# Mutating a minibinder against a CopG family protein

The target is a ribbon-helix-helix protein of the CopG family from a Dadabacteria bacterium.

Target sequence: MASERKDKLVSLRLPPSHYNYLRSCAREKRITLSEFMRTIIEKDQKESGDNEPTLAEVIIYLRKLTDSQRGELLDRIEGSEKRRITSFINDVISREPDIKGKKLCMVVSKELNLPVTLDLRRKVYLRLKSFRRKKKLVEGLENKY

Starting minibinder, 76 residues: MSEKEERFEEAGEALLEAVEENEDPEEAIEAFAEAFDEYEDEDDEDVDLFFEVLDQLNEEQLEILEEAMNELWEKQ

Computed backbone of the complex, before any changes:
Amino acid sequence: MASERKDKLVSLRLPPSHYNYLRSCAREKRITLSEFMRTIIEKDQKESGDNEPTLAEVIIYLRKLTDSQRGELLDRIEGSEKRRITSFINDVISREPDIKGKKLCMVVSKELNLPVTLDLRRKVYLRLKSFRRKKKLVEGLENKY
Amino acid sequence: MSEKEERFEEAGEALLEAVEENEDPEEAIEAFAEAFDEYEDEDDEDVDLFFEVLDQLNEEQLEILEEAMNELWEKQ
């Protein structure tokens, strides 16, 4: 898809923490903040048609929000990624209930392209502990009947 | 209790004691990583001590633990 000319200006006031976050993202890519924002919009417009809102729609919506509301939305985006990792861990456990923690870390690391860090190991073992506790409770109820 | 579970628990308790007494725990961290690695291979049912270690170590100590565990991981 050919890119359009950059004819229109939009200004946006952000809390310093949100501005600094976006600027640091742009610095990592070695582009300006404006170029970073345009890249996000272009990518999301190309993917529009999904049931989820595009990043372009998110940016327009953010313009209408208060600073507190913008902070909550950014926190939810980060929390959504953490929930995705947890959901994948639970899915693997449901398919392989006897899986060991080492193998589970390997599977999650490979499938989600994540490094095997102490944080990943912690998440894996927390989910295994929760699953194994529930399994023991269910088995105890079945044995009583 | 298995011998590997006993070694895991002993290594974790020794590490936590070294941290509490403000001693350099690097050797204890490496011993803990080895003991946990062996425990994980046979029985990983009770890892509460691993969680406790993660909560008590500072950032530098956690980096040492992560390196030690990753070295063991790469040998497998």

All structures and binding effects described here are computed predictions, not measurements.

The binder sits against a largely helical, positively charged surface. Its F36, V47, F51 and the loop residue E40 gather around target Y125, while F50, L54, L62 and L65 cover target L118. Binder W73 rests on target K102, C105, M106 and V116. Around these contacts, binder acids pair with target bases, including D37 and D41 with K102, D44 with R132, D48 with K129 and D55 with R122.

Each trial mutates the best design so far, called the parent, and is compared with it.

## Trial 1: D37A/D43W/Q76H

The D37A/D43W/Q76H variant ranks lower than the starting design. The new tryptophan in the binder's loop lies against target G101, Y125 and L128, where aspartate only grazed K100. However, A37 gives up a salt bridge and a backbone hydrogen bond to target K102, and H76 loses the glutamine's hydrogen bond to that lysine. Binder E42 and D44 also lose hydrogen bonds. The added nonpolar contact may not repay these polar losses.

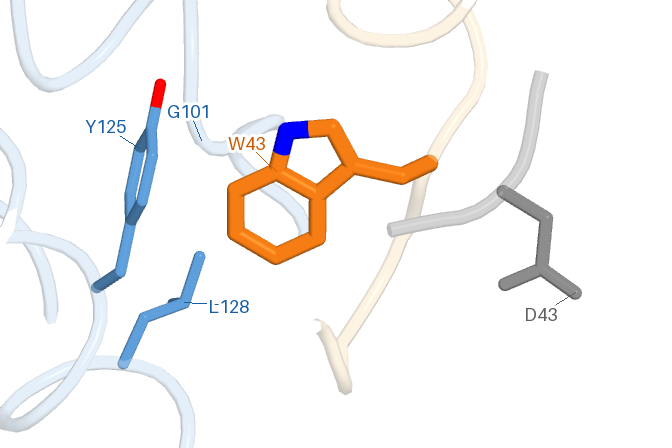
D43W beside target G101, Y125 and L128, with the old side chain gray, the new one orange and target residues blue. The close-ups each come from a single predicted structure, whose polar contacts are dashed; the description keeps to bonds found in a majority of the models.

## Trial 2: F36M/F51Y

Predicted binding is greatly reduced by F36M/F51Y. Methionine still touches target Y125, though without a flat ring to press against it. Tyrosine keeps the phenylalanine's contacts with target R122, Y125 and L126 and adds a hydrogen bond to the L126 backbone. Nearby, binder F50 loses target R121 and binder L54 loses R122, so looser packing may outweigh the new bond.

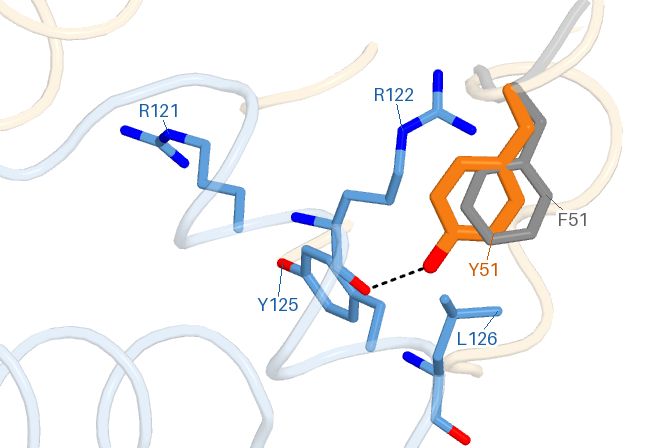
F51Y near target R121, R122, Y125 and L126, with the old binder laid onto the new pose.

## Trial 3: V19I/D46T

With V19I/D46T, the design ranks far lower. Neither position touches the target steadily, before or after. Binder E40 nevertheless loses its contacts with target K102 and Y125. The effect is presumably indirect: aspartate often stabilizes the start of a helix, and D46T might unsettle helix 3 and the loop before it.

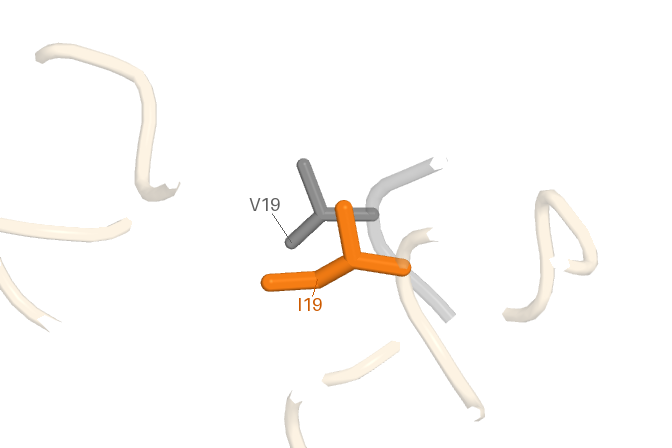
V19I, with no target residue close enough to be drawn.

## Trial 4: E40D/N70Q

E40D/N70Q improves predicted binding. Shortening the loop acid removes its hydrogen bond and packing with target Y125, leaving it only brushing K100 and K102. In helix 4, Q70 lacks the asparagine's hydrogen bond to target R121.

The gains appear elsewhere. Binder F36 reaches target R121, D41 moves its salt bridge from K102 to K100, and E42 settles against K100. A rearranged loop may be the benefit, although the two mutations cannot be separated. This variant becomes the parent.

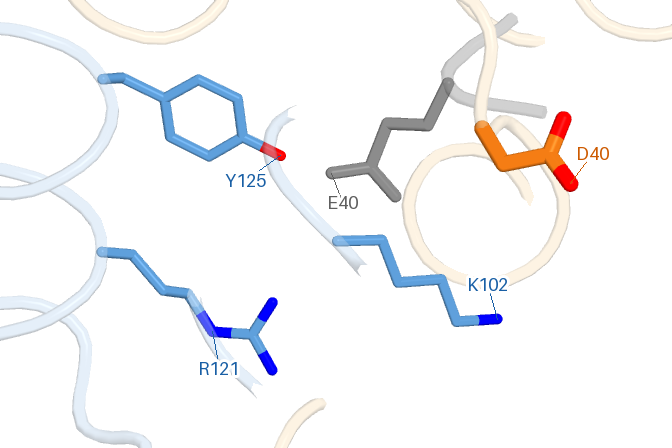
E40D with target K102, R121 and Y125.

## Trial 5: E42L/E52A

Combining E42L/E52A gives a much lower rank. In the parent, binder E42 lies against target K100 and Y125, hydrogen-bonds to K100 and the G101 backbone, and forms a salt bridge with R132. Leucine keeps none of this and merely grazes R133, while position 52 has no steady contact in either form. The binder shifts, breaking the links from its D41 to target K100, D44 to K136 and Q76 to K102. Here the loop seems to lose an anchor without finding a replacement.

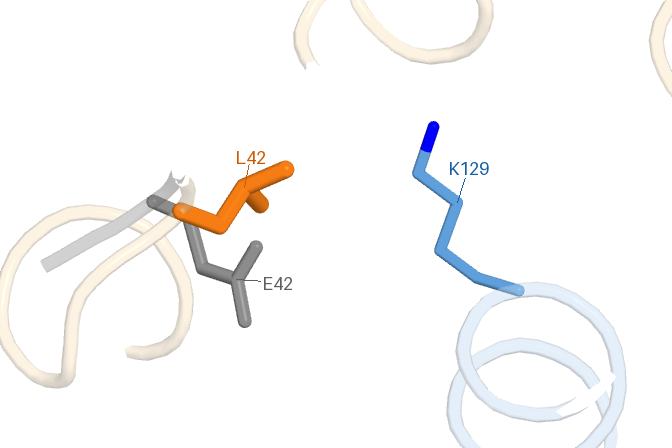
E42L near target K129, with the old binder laid onto the new pose.

## Trial 6: E30Q/Y39L/E42L

The E30Q/Y39L/E42L variant ranks higher. Position 30 stays clear of the target, and L39 lightly touches K102, where tyrosine had no steady contact. This time L42 rests on target Y125, a ring well suited to a nonpolar neighbor, and its backbone hydrogen-bonds to R132.

Binder D41 now holds the salt bridge to target R132 and the hydrogen bond to the G101 backbone that belonged to E42. Binder D40 gains backbone-to-backbone hydrogen bonds with G101 and K102. Comparison with trial 5 suggests that leucine at 42 depends on its surroundings, and works when another acid takes over the glutamate's role. All three mutations are carried into the new parent.

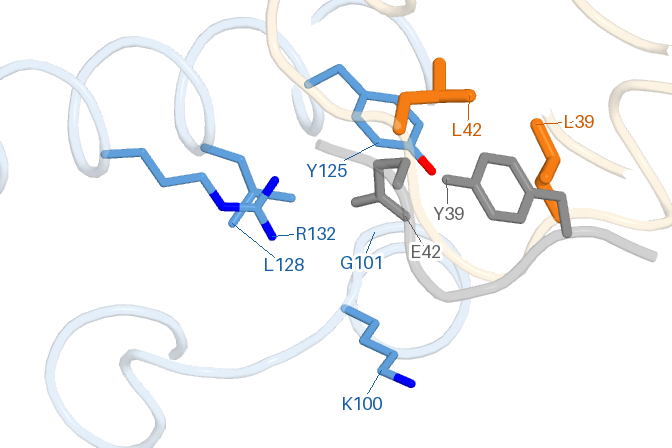
E42L and Y39L with target K100, G101, Y125, L128 and R132.

## Trial 7: L39Y/L54F

L39Y/L54F reduces predicted binding. The restored tyrosine makes no steady contact, and binder D40 loses its backbone bond to target G101. In helix 3, phenylalanine touches the same L118 and R122 as leucine did, but neighboring binder D55 loses its salt bridge to R122. The larger ring may crowd that arginine, or the tyrosine may disturb the loop.

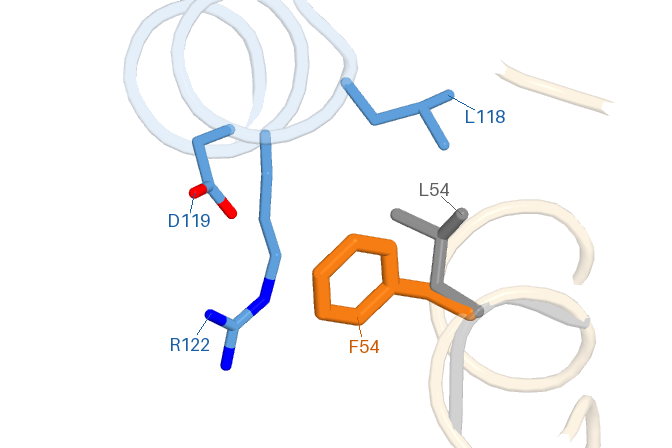
L54F with target L118, D119 and R122.

## Trial 8: D44E/F51V/M69A

D44E/F51V/M69A ranks far below the parent, and no reliable complex is predicted. In the parent, binder D44 pairs with target K129, F51 spans R122, Y125 and L126, and M69 lies along R121. The mutations lengthen the acid and shrink two nonpolar side chains, plausibly weakening charge pairing and packing together.

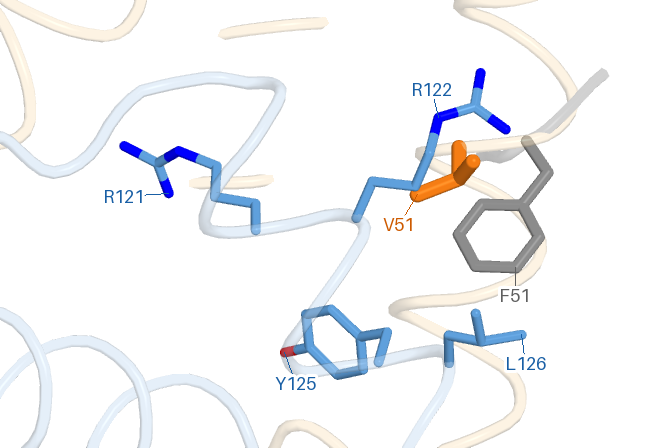
F51V near target R121, R122, Y125 and L126, with the variant laid onto the parent's pose.

## Trial 9: D41A/D44L/D55E

Predicted binding falls sharply with D41A/D44L/D55E, and the binder's placement becomes uncertain. Each of these aspartates forms a salt bridge in the parent, to target R132, K129 and R122 respectively. Alanine and leucine cannot pair with a base, and glutamate carries its charge farther out. Losing negative charge is likely costly against so basic a surface.

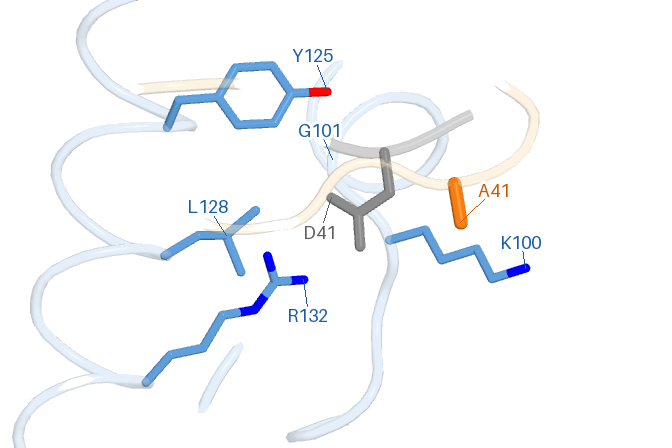
D41A near target K100, G101, Y125, L128 and R132, with the variant laid onto the parent's pose.

## Trial 10: D41Q/L42F

The loop mutations D41Q/L42F lower the rank substantially. Phenylalanine preserves the leucine's contacts with target Y125 and R132. Glutamine still lies against target K100 but loses both the R132 salt bridge and the G101 hydrogen bond. The backbone bonds from binder D40 to G101 and K102 go too. This pattern suggests that D41 holds the loop in place, though the bulkier F42 could contribute to the loss.

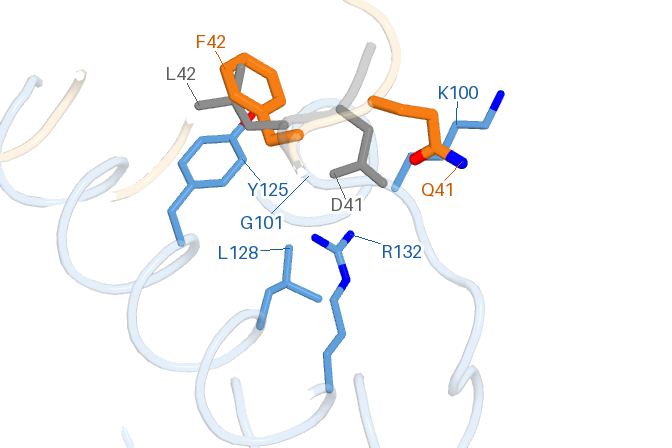
D41Q and L42F with target K100, G101, Y125, L128 and R132.

## Trial 11: F36M/L39Y/E66F

For F36M/L39Y/E66F, predicted binding is much reduced, with no dependable pose. The parent's F36 lies against target R121 and Y125, and its L39 grazes K102. Its E66 touches T117 and L118 and hydrogen-bonds to the L118 backbone, which a phenylalanine side chain cannot do. That loss is one possible cause, but F36M and L39Y have each appeared in another lower-ranking variant.

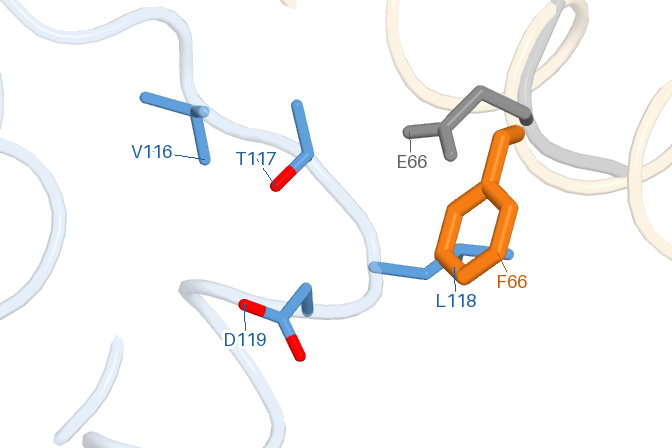
E66F near target V116, T117, L118 and D119, with the variant laid onto the parent's pose.

## Trial 12: E9R/D40E/F51V

E9R/D40E/F51V leaves predicted binding essentially unchanged, and the parent is kept. Position 9 in helix 1 makes no steady contact. E40 retains the backbone bond to target K102 but loses the aspartate's bond to G101 and salt bridge to K100. V51 reaches only target L126, while binder V47 gains contact with K129.

A small nonpolar residue at 51 is therefore tolerated in this setting. F51V alone probably does not account for trial 8, which shifts suspicion to D44E, M69A or the combination.

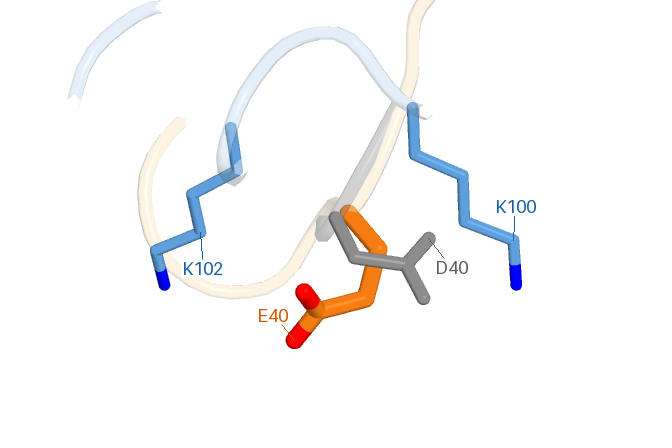
D40E with target K100 and K102.

## Trial 13: D40L/D44Q

With D40L/D44Q, the design ranks much lower and cannot be placed confidently on the target. The mutations remove the charges that pair with target K100 and K129. Since trial 12 tolerates losing the K100 salt bridge, the loss at 44 may matter more, although leucine could also distort the loop at 40.

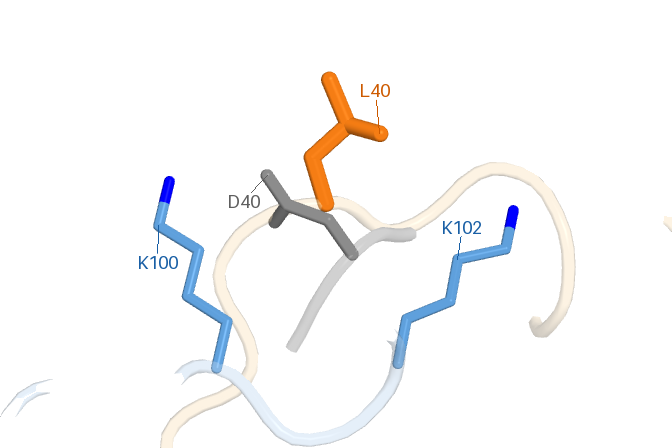
D40L near target K100 and K102, with the variant laid onto the parent's pose.

## Trial 14: D41N/D48A/L65Y

D41N/D48A/L65Y brings a large drop in predicted binding and no trustworthy pose. Asparagine keeps the shape of D41 but lacks the charge that pairs with target R132. Alanine removes the acid facing K129, and tyrosine puts a larger, more polar group where binder L65 meets target L118. Lost charge and crowding are both plausible causes.

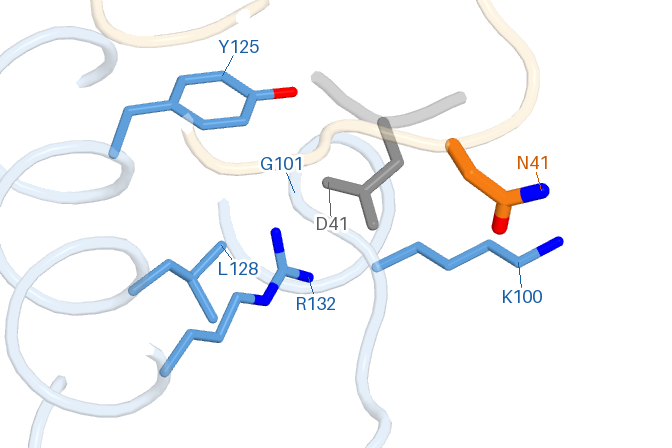
D41N near target K100, G101, Y125, L128 and R132, with the variant laid onto the parent's pose.

## Trial 15: F51W/L54A/L62H

The F51W/L54A/L62H variant ranks far lower. Alanine gives up the leucine's contacts with target L118 and R122. Tryptophan now lies against those residues, leaving Y125 and L126, and H62 touches L118 more firmly than leucine did. The whole binder shifts, with its F36 losing target R121 and Y125 and its D40 losing G101. The large ring may be moving into the space vacated at 54, at the expense of packing around Y125.

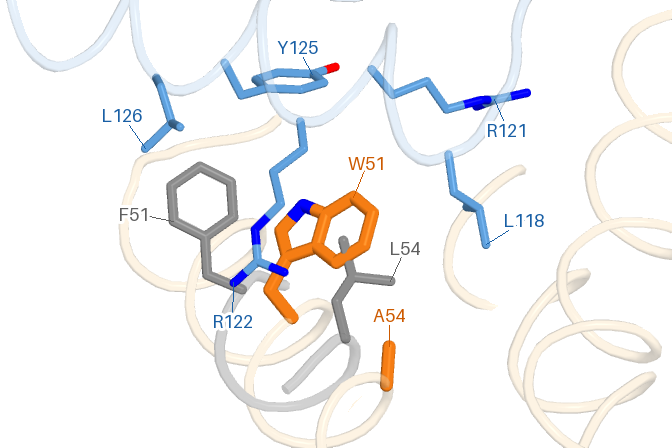
F51W and L54A with target L118, R121, R122, Y125 and L126.

## Trial 16: D41Q/V47L

Predicted binding is strongly reduced by D41Q/V47L, and no clear binding pose emerges. Glutamine again removes the charge facing target R132, while leucine adds bulk where binder V47 meets Y125. The two D41Q variants fare badly with different partners, strengthening the case for aspartate at 41 without isolating it.

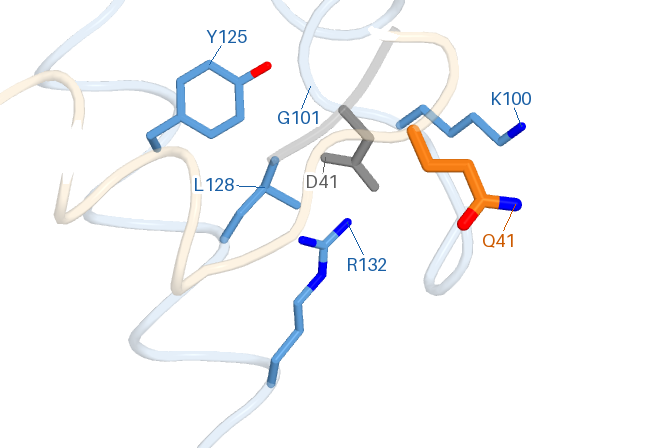
D41Q near target K100, G101, Y125, L128 and R132, with the variant laid onto the parent's pose.

## Trial 17: E3P/F8H/I64D

E3P/F8H/I64D ranks far beneath the parent and yields no convincing complex. None of these positions touches the target steadily in the parent, so direct contacts offer no explanation. Proline can disrupt helix 1, and polar replacements for F8 and I64 may weaken the binder's own hydrophobic packing.

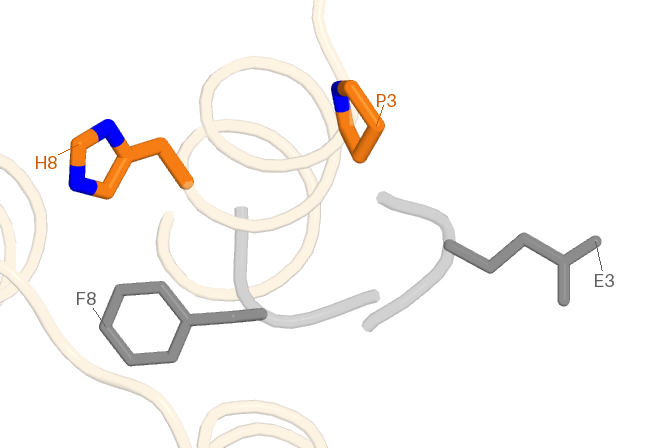
F8H and E3P, with the variant laid onto the parent's pose and no target residue close enough to be drawn.

## Trial 18: D44G/D55E/L62S

After D44G/D55E/L62S, predicted binding is much weaker and the pose is unresolved. Glycine removes the acid paired with target K129 and may loosen the start of helix 3. Glutamate lengthens the partner of R122, and serine replaces a leucine that only skims L118. As with glutamate, leucine and glutamine, replacing D44 coincides with a large loss, though always alongside other mutations.

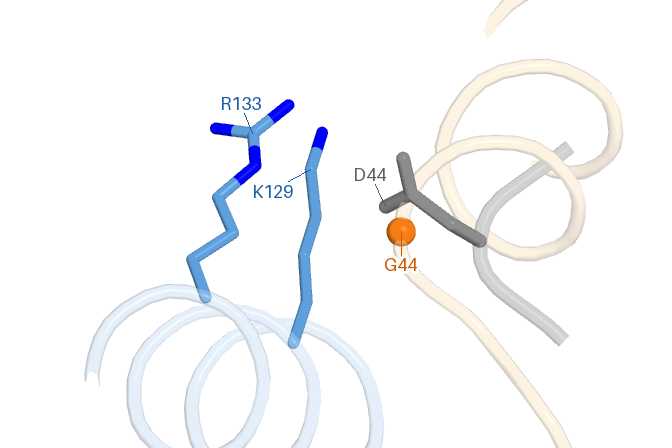
D44G with target K129 and R133.

## Trial 19: D40E/Q70N

D40E/Q70N ranks about level with the parent, which is retained. Glutamate loses the salt bridge to target K100 but keeps both backbone bonds to G101 and K102. Asparagine just touches V116 and R121, where glutamine had no steady contact. Thus undoing trial 4 costs little in this background, perhaps because the rearranged loop relies more on the backbone at 40 than on the length of its acid.

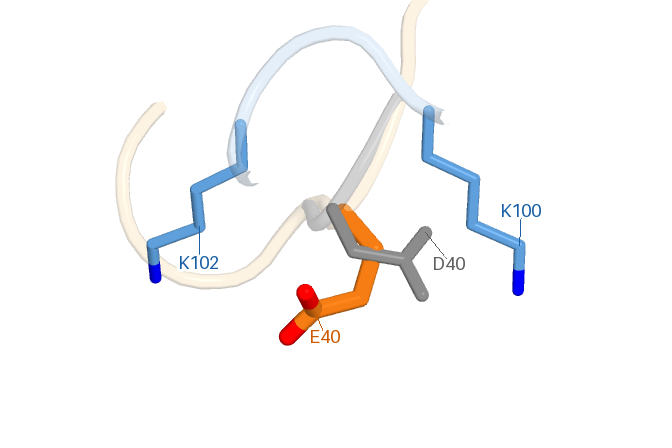
D40E with target K100 and K102.

## What this target wants from a binder

The best design is the one from trial 6. It carries E30Q/Y39L/E40D/E42L/N70Q, ranks far higher than the starting design and has a confidently predicted interface.

Final sequence: MSEKEERFEEAGEALLEAVEENEDPEEAIQAFAEAFDELDDLDDEDVDLFFEVLDQLNEEQLEILEEAMQELWEKQ

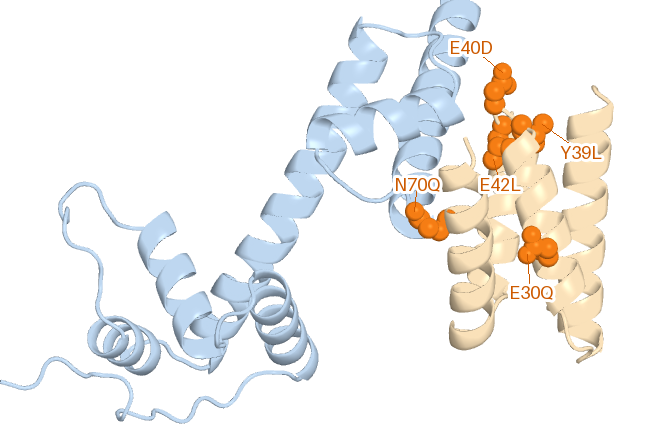
The final complex, with the target pale blue, the binder pale orange and side chains that differ from the start as orange spheres.

The predictions favor a nonpolar patch bordered by acids. Binder F36, L42, V47 and F51 surround target Y125, L54 and L65 cover L118, and F50 and M69 lie along R121. Binder W73, never mutated, rests on K102, M106 and V116. Position 51 accepts phenylalanine and, in one setting, valine, whereas variants with larger rings at 51 or 54 rank lower.

Among the acids, the strongest evidence supports aspartate at binder positions 41 and 44, facing target R132 and K129. Binder D37, D48 and D55 add salt bridges to K102, K129 and R122, while E66 and Q76 hydrogen-bond to the L118 backbone and K102. Position 40 accepts either acid, with its backbone bonded to the target at K102. Leucine at 42 is favored together with L39 and Q30, where D41 takes over the pairing with R132.

The predictions disfavor neutralizing the interface acids, trading polar bonds for bulk, and making changes likely to disturb the binder's fold or loop, even away from the target. Because every trial combines mutations, these preferences are better supported as a pattern than at any single position.